User: Here is a nanobody against a bacterial resolvase/invertase-type recombinase catalytic domain-containing protein. How does it sit?

Target: MNIGYARVSTSGQDLELQRQLLTQSGCARIFEEKISGAKMERPELMRLLDHLRPGDVVVVSRLDRLARSTIDLLSIAEQLNRLGAGLQSLSEPWLSFSEDDRTI

Starting nanobody: EVQLVESGGGLVQAGGSLRLSCAASGSTSNRLITRWYRQAPGKQRELVASIYLPGLIHYVDSVKGRFTISRDNAENTLYLQMNSLKPEDTAVYYCWDRGYDGELRDYWGQGTQVTVSS

Model: All structures and binding effects here are computed, not measured. Numbering is sequential along each chain, with no antibody scheme.

The binder's CDR2 lies across two target helices, one carrying L45, M46, L49 and D50, the other I76 and Q79, and reaches target loop residues M40 and E41. CDR1 touches target R82 and L83, and CDR3 covers target P54 and L83. Target D50 forms a salt bridge with binder R35 and hydrogen bonds with binder Y52 and R98, while framework K64 pairs with target E41.

User: In CDR3, Y100 and L104 both rest on target P54 and L83, and L104 also meets target R53. Does Y100W+L104M make the binder less sticky?

Model: Yes, it is predicted to be less sticky, and no reliable pose emerges. A larger ring or a more flexible chain may fit this patch less well, but the two effects cannot be separated.

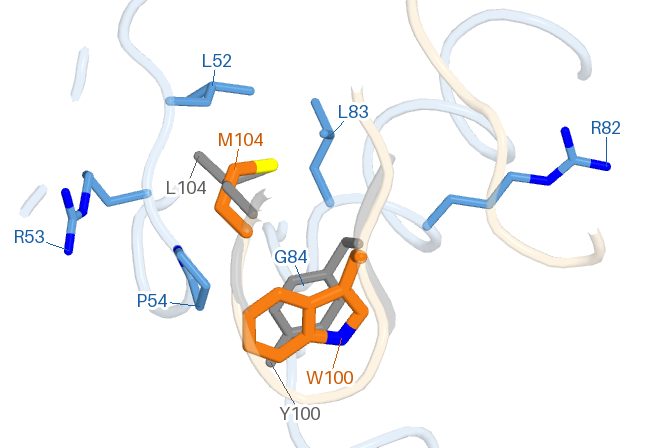
Y100W+L104M near target R53, P54 and L83, with old side chains in gray, new ones in orange and target residues in blue. In every panel, a dashed line is a polar contact in that particular model; the text follows the consensus of the predictions, so the two can differ.

User: Y52 in CDR2 lies against target M46, L49 and D50 and hydrogen-bonds to D50. Does Y52N outperform the parent sequence, our best design so far?

Model: No, it is predicted to underperform badly, with no dependable placement. Asparagine can hydrogen-bond, but it probably lacks the reach and broad surface that tyrosine offers this helix.

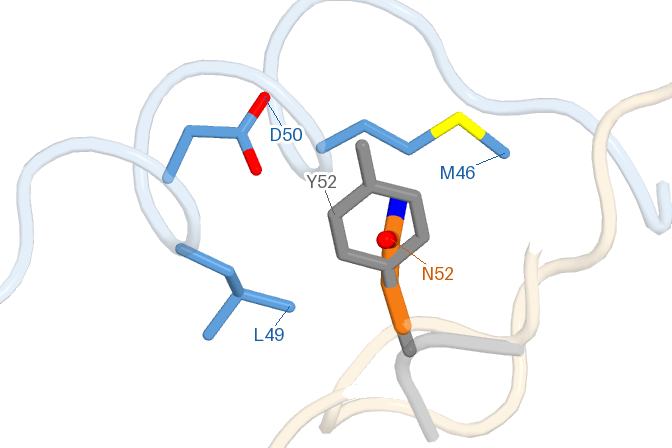
Y52N laid onto the parent's pose, beside target M46, L49 and D50.

User: H58 in CDR2 leans on target M46. Does H58L gain or lose affinity?

Model: It loses predicted affinity, and its pose is uncertain. Leucine ought to suit a methionine neighbor, so histidine's flat shape or its polarity near target E41 may matter.

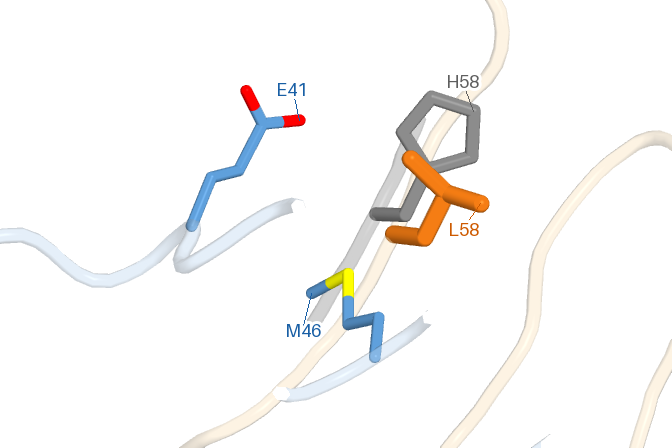
H58L with target E41 and M46.

User: Y52F+L104I alters both the tyrosine bonded to target D50 and the leucine on target R53, P54 and L83. Does it raise binding?

Model: It doesn't; predicted binding falls sharply, leaving no convincing pose. Phenylalanine lacks the hydroxyl for target D50, a plausible cause, though isoleucine's different branching could also contribute.

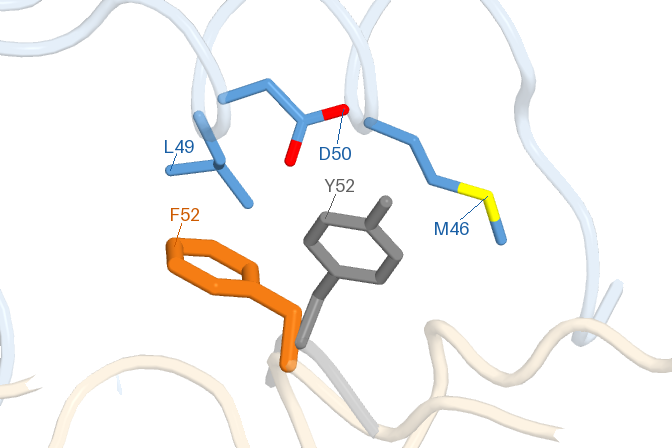
The Y52F substitution laid onto the parent's pose, near target M46, L49 and D50.

User: Y59 in CDR2 has a backbone hydrogen bond with target E41, and Y100 covers target P54 and L83. Which way does affinity move with Y59M+Y100G?

Model: Upward, by prediction, so this mutant becomes the parent sequence. M59 only grazes target E41, and G100 only brushes target R82 and L83. Elsewhere, binder H58 now packs against and hydrogen-bonds to target E41, and binder D101 forms a salt bridge with target R82, while binder L32 leaves target L83. The gain may come from those neighbors settling differently, but neither substitution can be credited alone.

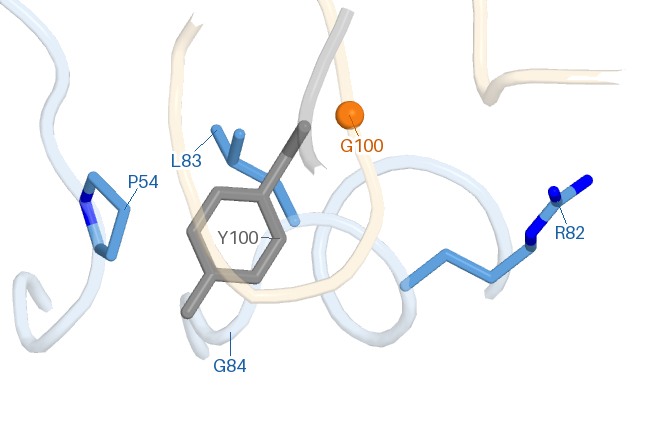
The Y100G substitution with target P54, R82, L83 and G84.

User: E103 in CDR3 makes only glancing contact with target P54 and L83. Should we expect E103D to improve the binder?

Model: No, expect a steep decline, with no trustworthy pose. The charge is kept and the chain merely shortened, so such light contacts don't explain the result.

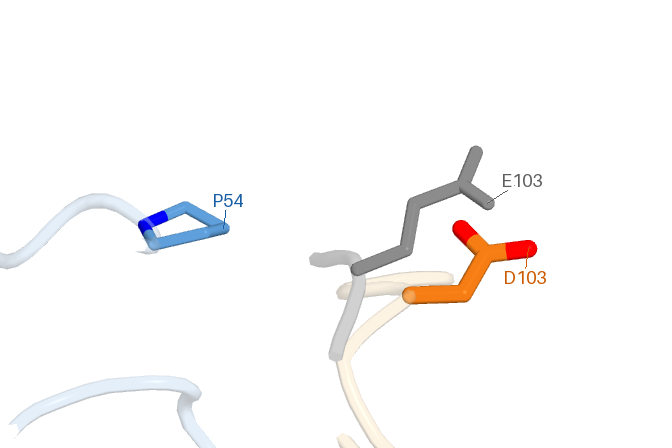
E103D near target P54.

User: Does E103P, at that same lightly touching position, make it less sticky?

Model: Yes, far less sticky in the prediction, and again without a settled pose. Aspartate and proline both have different backbone preferences from glutamate, so E103 may help shape CDR3.

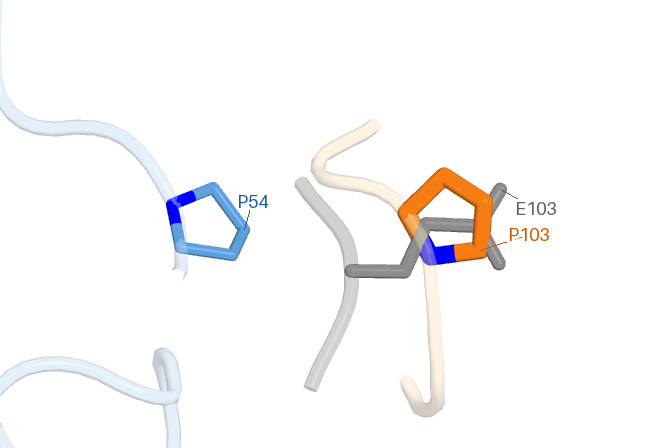
E103P near target P54.

User: The binder's own P54, in CDR2, rests on target S75. Does P54A outperform the parent sequence?

Model: Yes, it is predicted to outperform, and it is carried forward. A54 packs against target I76 and Q79, and its backbone hydrogen-bonds to Q79. Binder L32 gains a backbone bond to target Q79 too, plus contact with target R82 and L83. Binder L53 leaves target L49 and I76, and binder H58 stops packing on target E41. Replacing proline frees a backbone NH and relaxes the loop, which probably lets it settle against this helix.

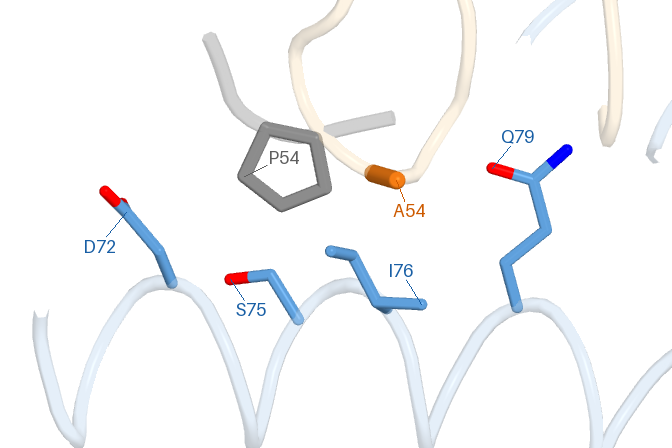
P54A with target D72, S75, I76 and Q79.

User: M59 hardly reaches target E41. Does M59L gain or lose affinity?

Model: Neither; predicted affinity is about the same, and M59 stays. L59 makes no lasting contact with the target, which probably explains why either hydrophobic side chain serves.

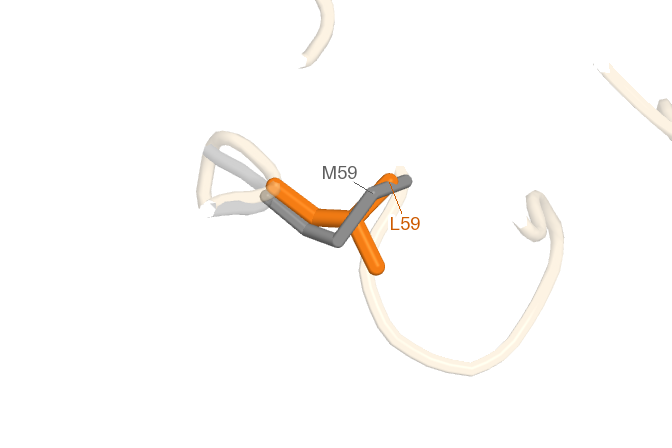
M59L, with no target residue close enough to draw.

User: Y52 now touches target Q79 as well as M46, L49 and D50. I57 in CDR2 packs against target M40, and their backbones share a hydrogen bond. Does Y52F+I57T raise binding?

Model: It doesn't; computed binding drops steeply and the pose is unresolved. Threonine could keep the backbone bond but offers less hydrophobic surface, while the hydroxyl for target D50 is again missing. Either could be responsible.

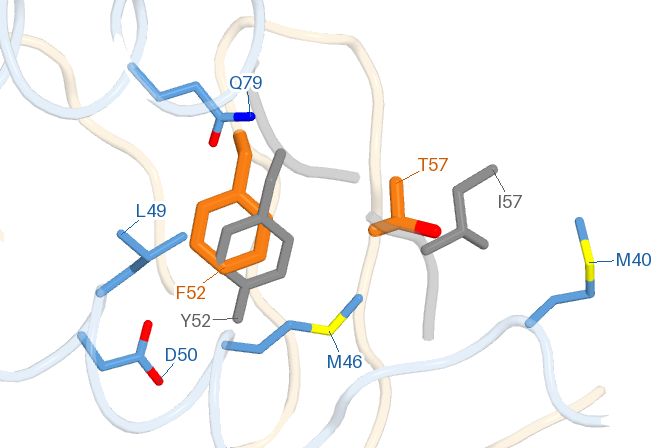
Y52F+I57T with target M40, M46, L49, D50 and Q79.

User: L56 in CDR2 nestles among target M40, R42, L45 and M46. Which way does affinity move with L56D?

Model: Far downward, as modelled, with no credible pose. Despite the nearby arginine, this patch is mostly hydrophobic, and burying a charge there is likely costly.

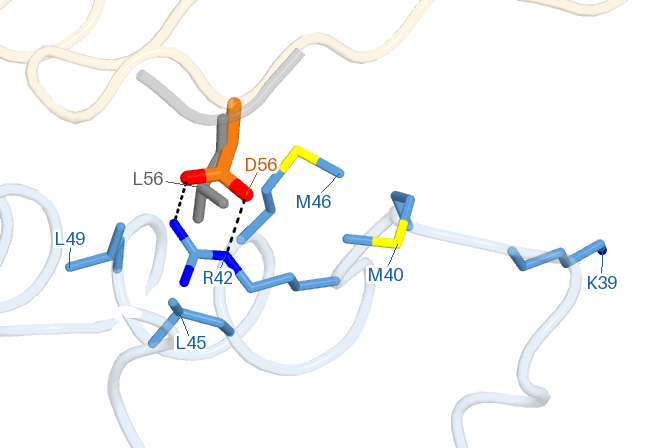
L56D among target M40, R42, L45, M46 and L49.

User: G100 has no stable target contact at this point. Should we expect G100Y to improve the binder?

Model: Yes, improvement is expected, and this becomes the parent sequence. The restored tyrosine covers target P54 and L83 again, although binder L56 loses target R42 and binder I57 stops packing on target M40. The ring probably buries nonpolar surface that glycine leaves open. This suggests the earlier gain owed more to Y59M, though P54A has since changed the context.

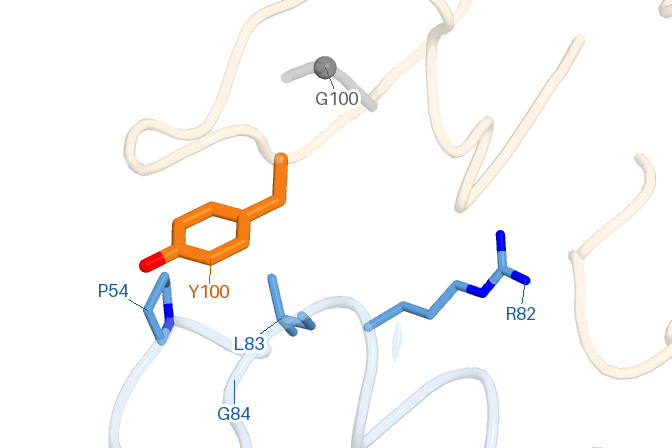
G100Y with target P54, R82, L83 and G84.

User: Next to Y52 and its hold on target M46, L49 and D50, L53 now lies along target E78, Q79 and R82, with a backbone bond to Q79. Does Y52L+L53N make the binder less sticky?

Model: Yes, it is predicted to be much less sticky, with no clear placement. Leucine cannot bond to target D50, and asparagine offers less nonpolar surface to the other helix. Their shares of the loss are unknown.

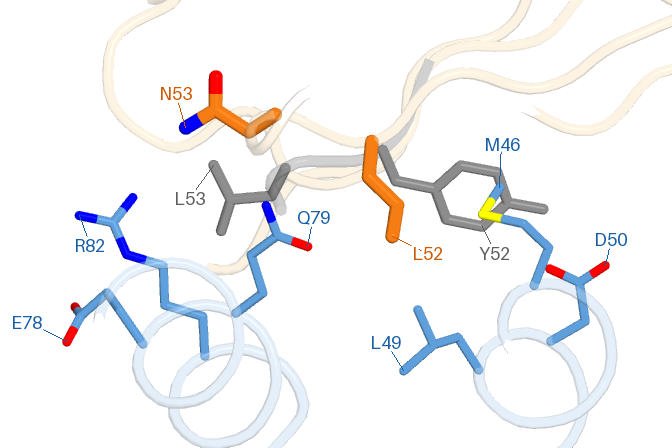
Y52L+L53N with target M46, L49, D50, E78, Q79 and R82.

User: G99 in CDR3 makes no consistent contact with the target. Does G99L outperform the parent sequence?

Model: No, it is predicted to underperform by a wide margin. L99 finds no steady partner either. Binder L32 loses its bond to target Q79 and its contact with R82, while binder L53 trades target E78 for L49. Glycine may provide room or a backbone shape that keeps the neighboring loops in position.

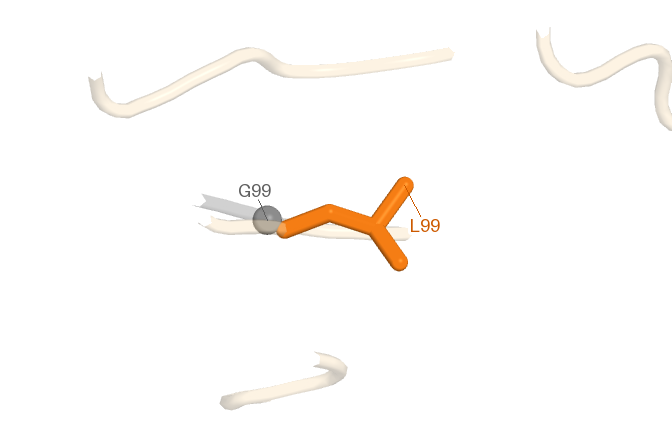
G99L, with no target residue near enough to show.

User: L32 in CDR1 packs against target R82 and L83, with a backbone bond to target Q79. Does L32V gain or lose affinity?

Model: It loses a great deal of predicted affinity. Yet V32 keeps the same partners, while binder Y100 gains target G84 and binder L104 loses target L83. The shorter valine may fill the space less well, but the contacts don't account for so large a drop.

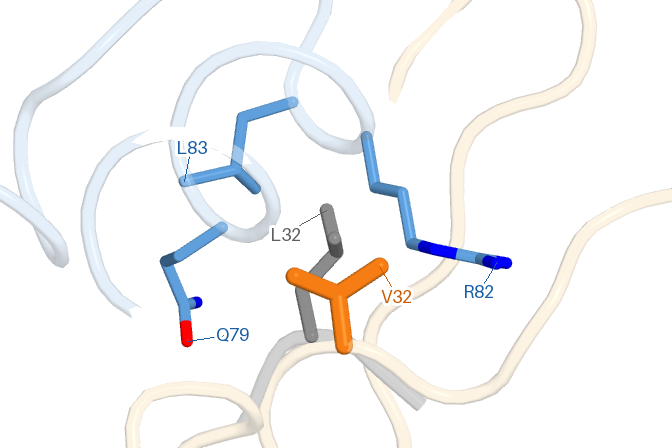
L32V with target Q79, R82 and L83.

User: Y52F+L53E changes the tyrosine on target M46, L49 and D50 and the leucine along target E78, Q79 and R82. Does it raise binding?

Model: It doesn't; predicted binding is far lower, and no firm pose is found. Glutamate might pair with target R82, but it could also repel target E78. Every mutant containing Y52F fares badly, which points toward the hydroxyl, although that substitution never appears alone.

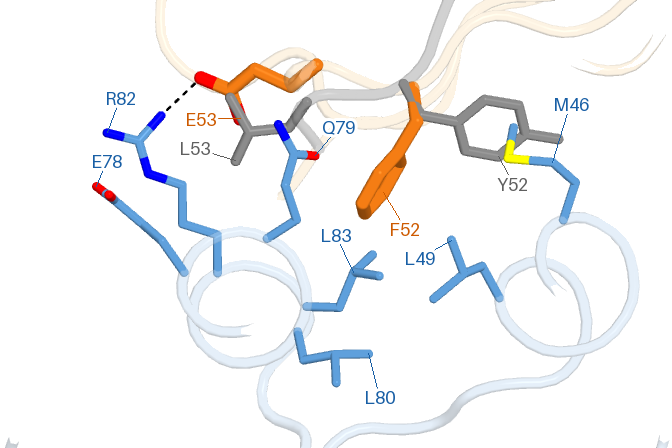
Y52F+L53E with target M46, L49, E78, Q79, R82 and L83.

User: Which design is best overall?

Model: The one carrying P54A+Y59M, with tyrosine back at position 100. It is predicted to bind far better than the start, with moderate confidence in its interface.

Final nanobody: EVQLVESGGGLVQAGGSLRLSCAASGSTSNRLITRWYRQAPGKQRELVASIYLAGLIHMVDSVKGRFTISRDNAENTLYLQMNSLKPEDTAVYYCWDRGYDGELRDYWGQGTQVTVSS

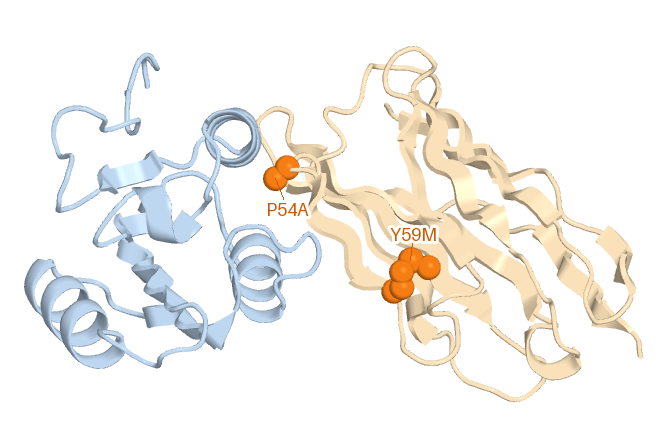
The whole final complex, with the target in pale blue, the binder in pale orange and side chains that differ from the start as orange spheres.

User: What does this target want from a binder?

Model: The predictions favor a CDR2 that spans both helices. Binder Y52 supplies a ring for target M46 and L49 and a hydroxyl for target D50, which binder R35 and R98 also hold. Hydrophobic L56 suits target M40, L45 and M46, while binder H58 and K64 give target E41 polar partners.

On the other helix, they favor alanine over proline at binder position 54 and leucines at 32 and 53, with all three backbones bonding to target Q79. Binder Y100 and L104 cover target P54 and L83, and binder position 59 takes methionine or leucine about equally.

They argue against replacing binder Y52, putting an acidic side chain at 56, using leucine at 58 or shortening L32 to valine. They also favor keeping binder G99 and E103, which seem to matter despite having little direct contact with the target.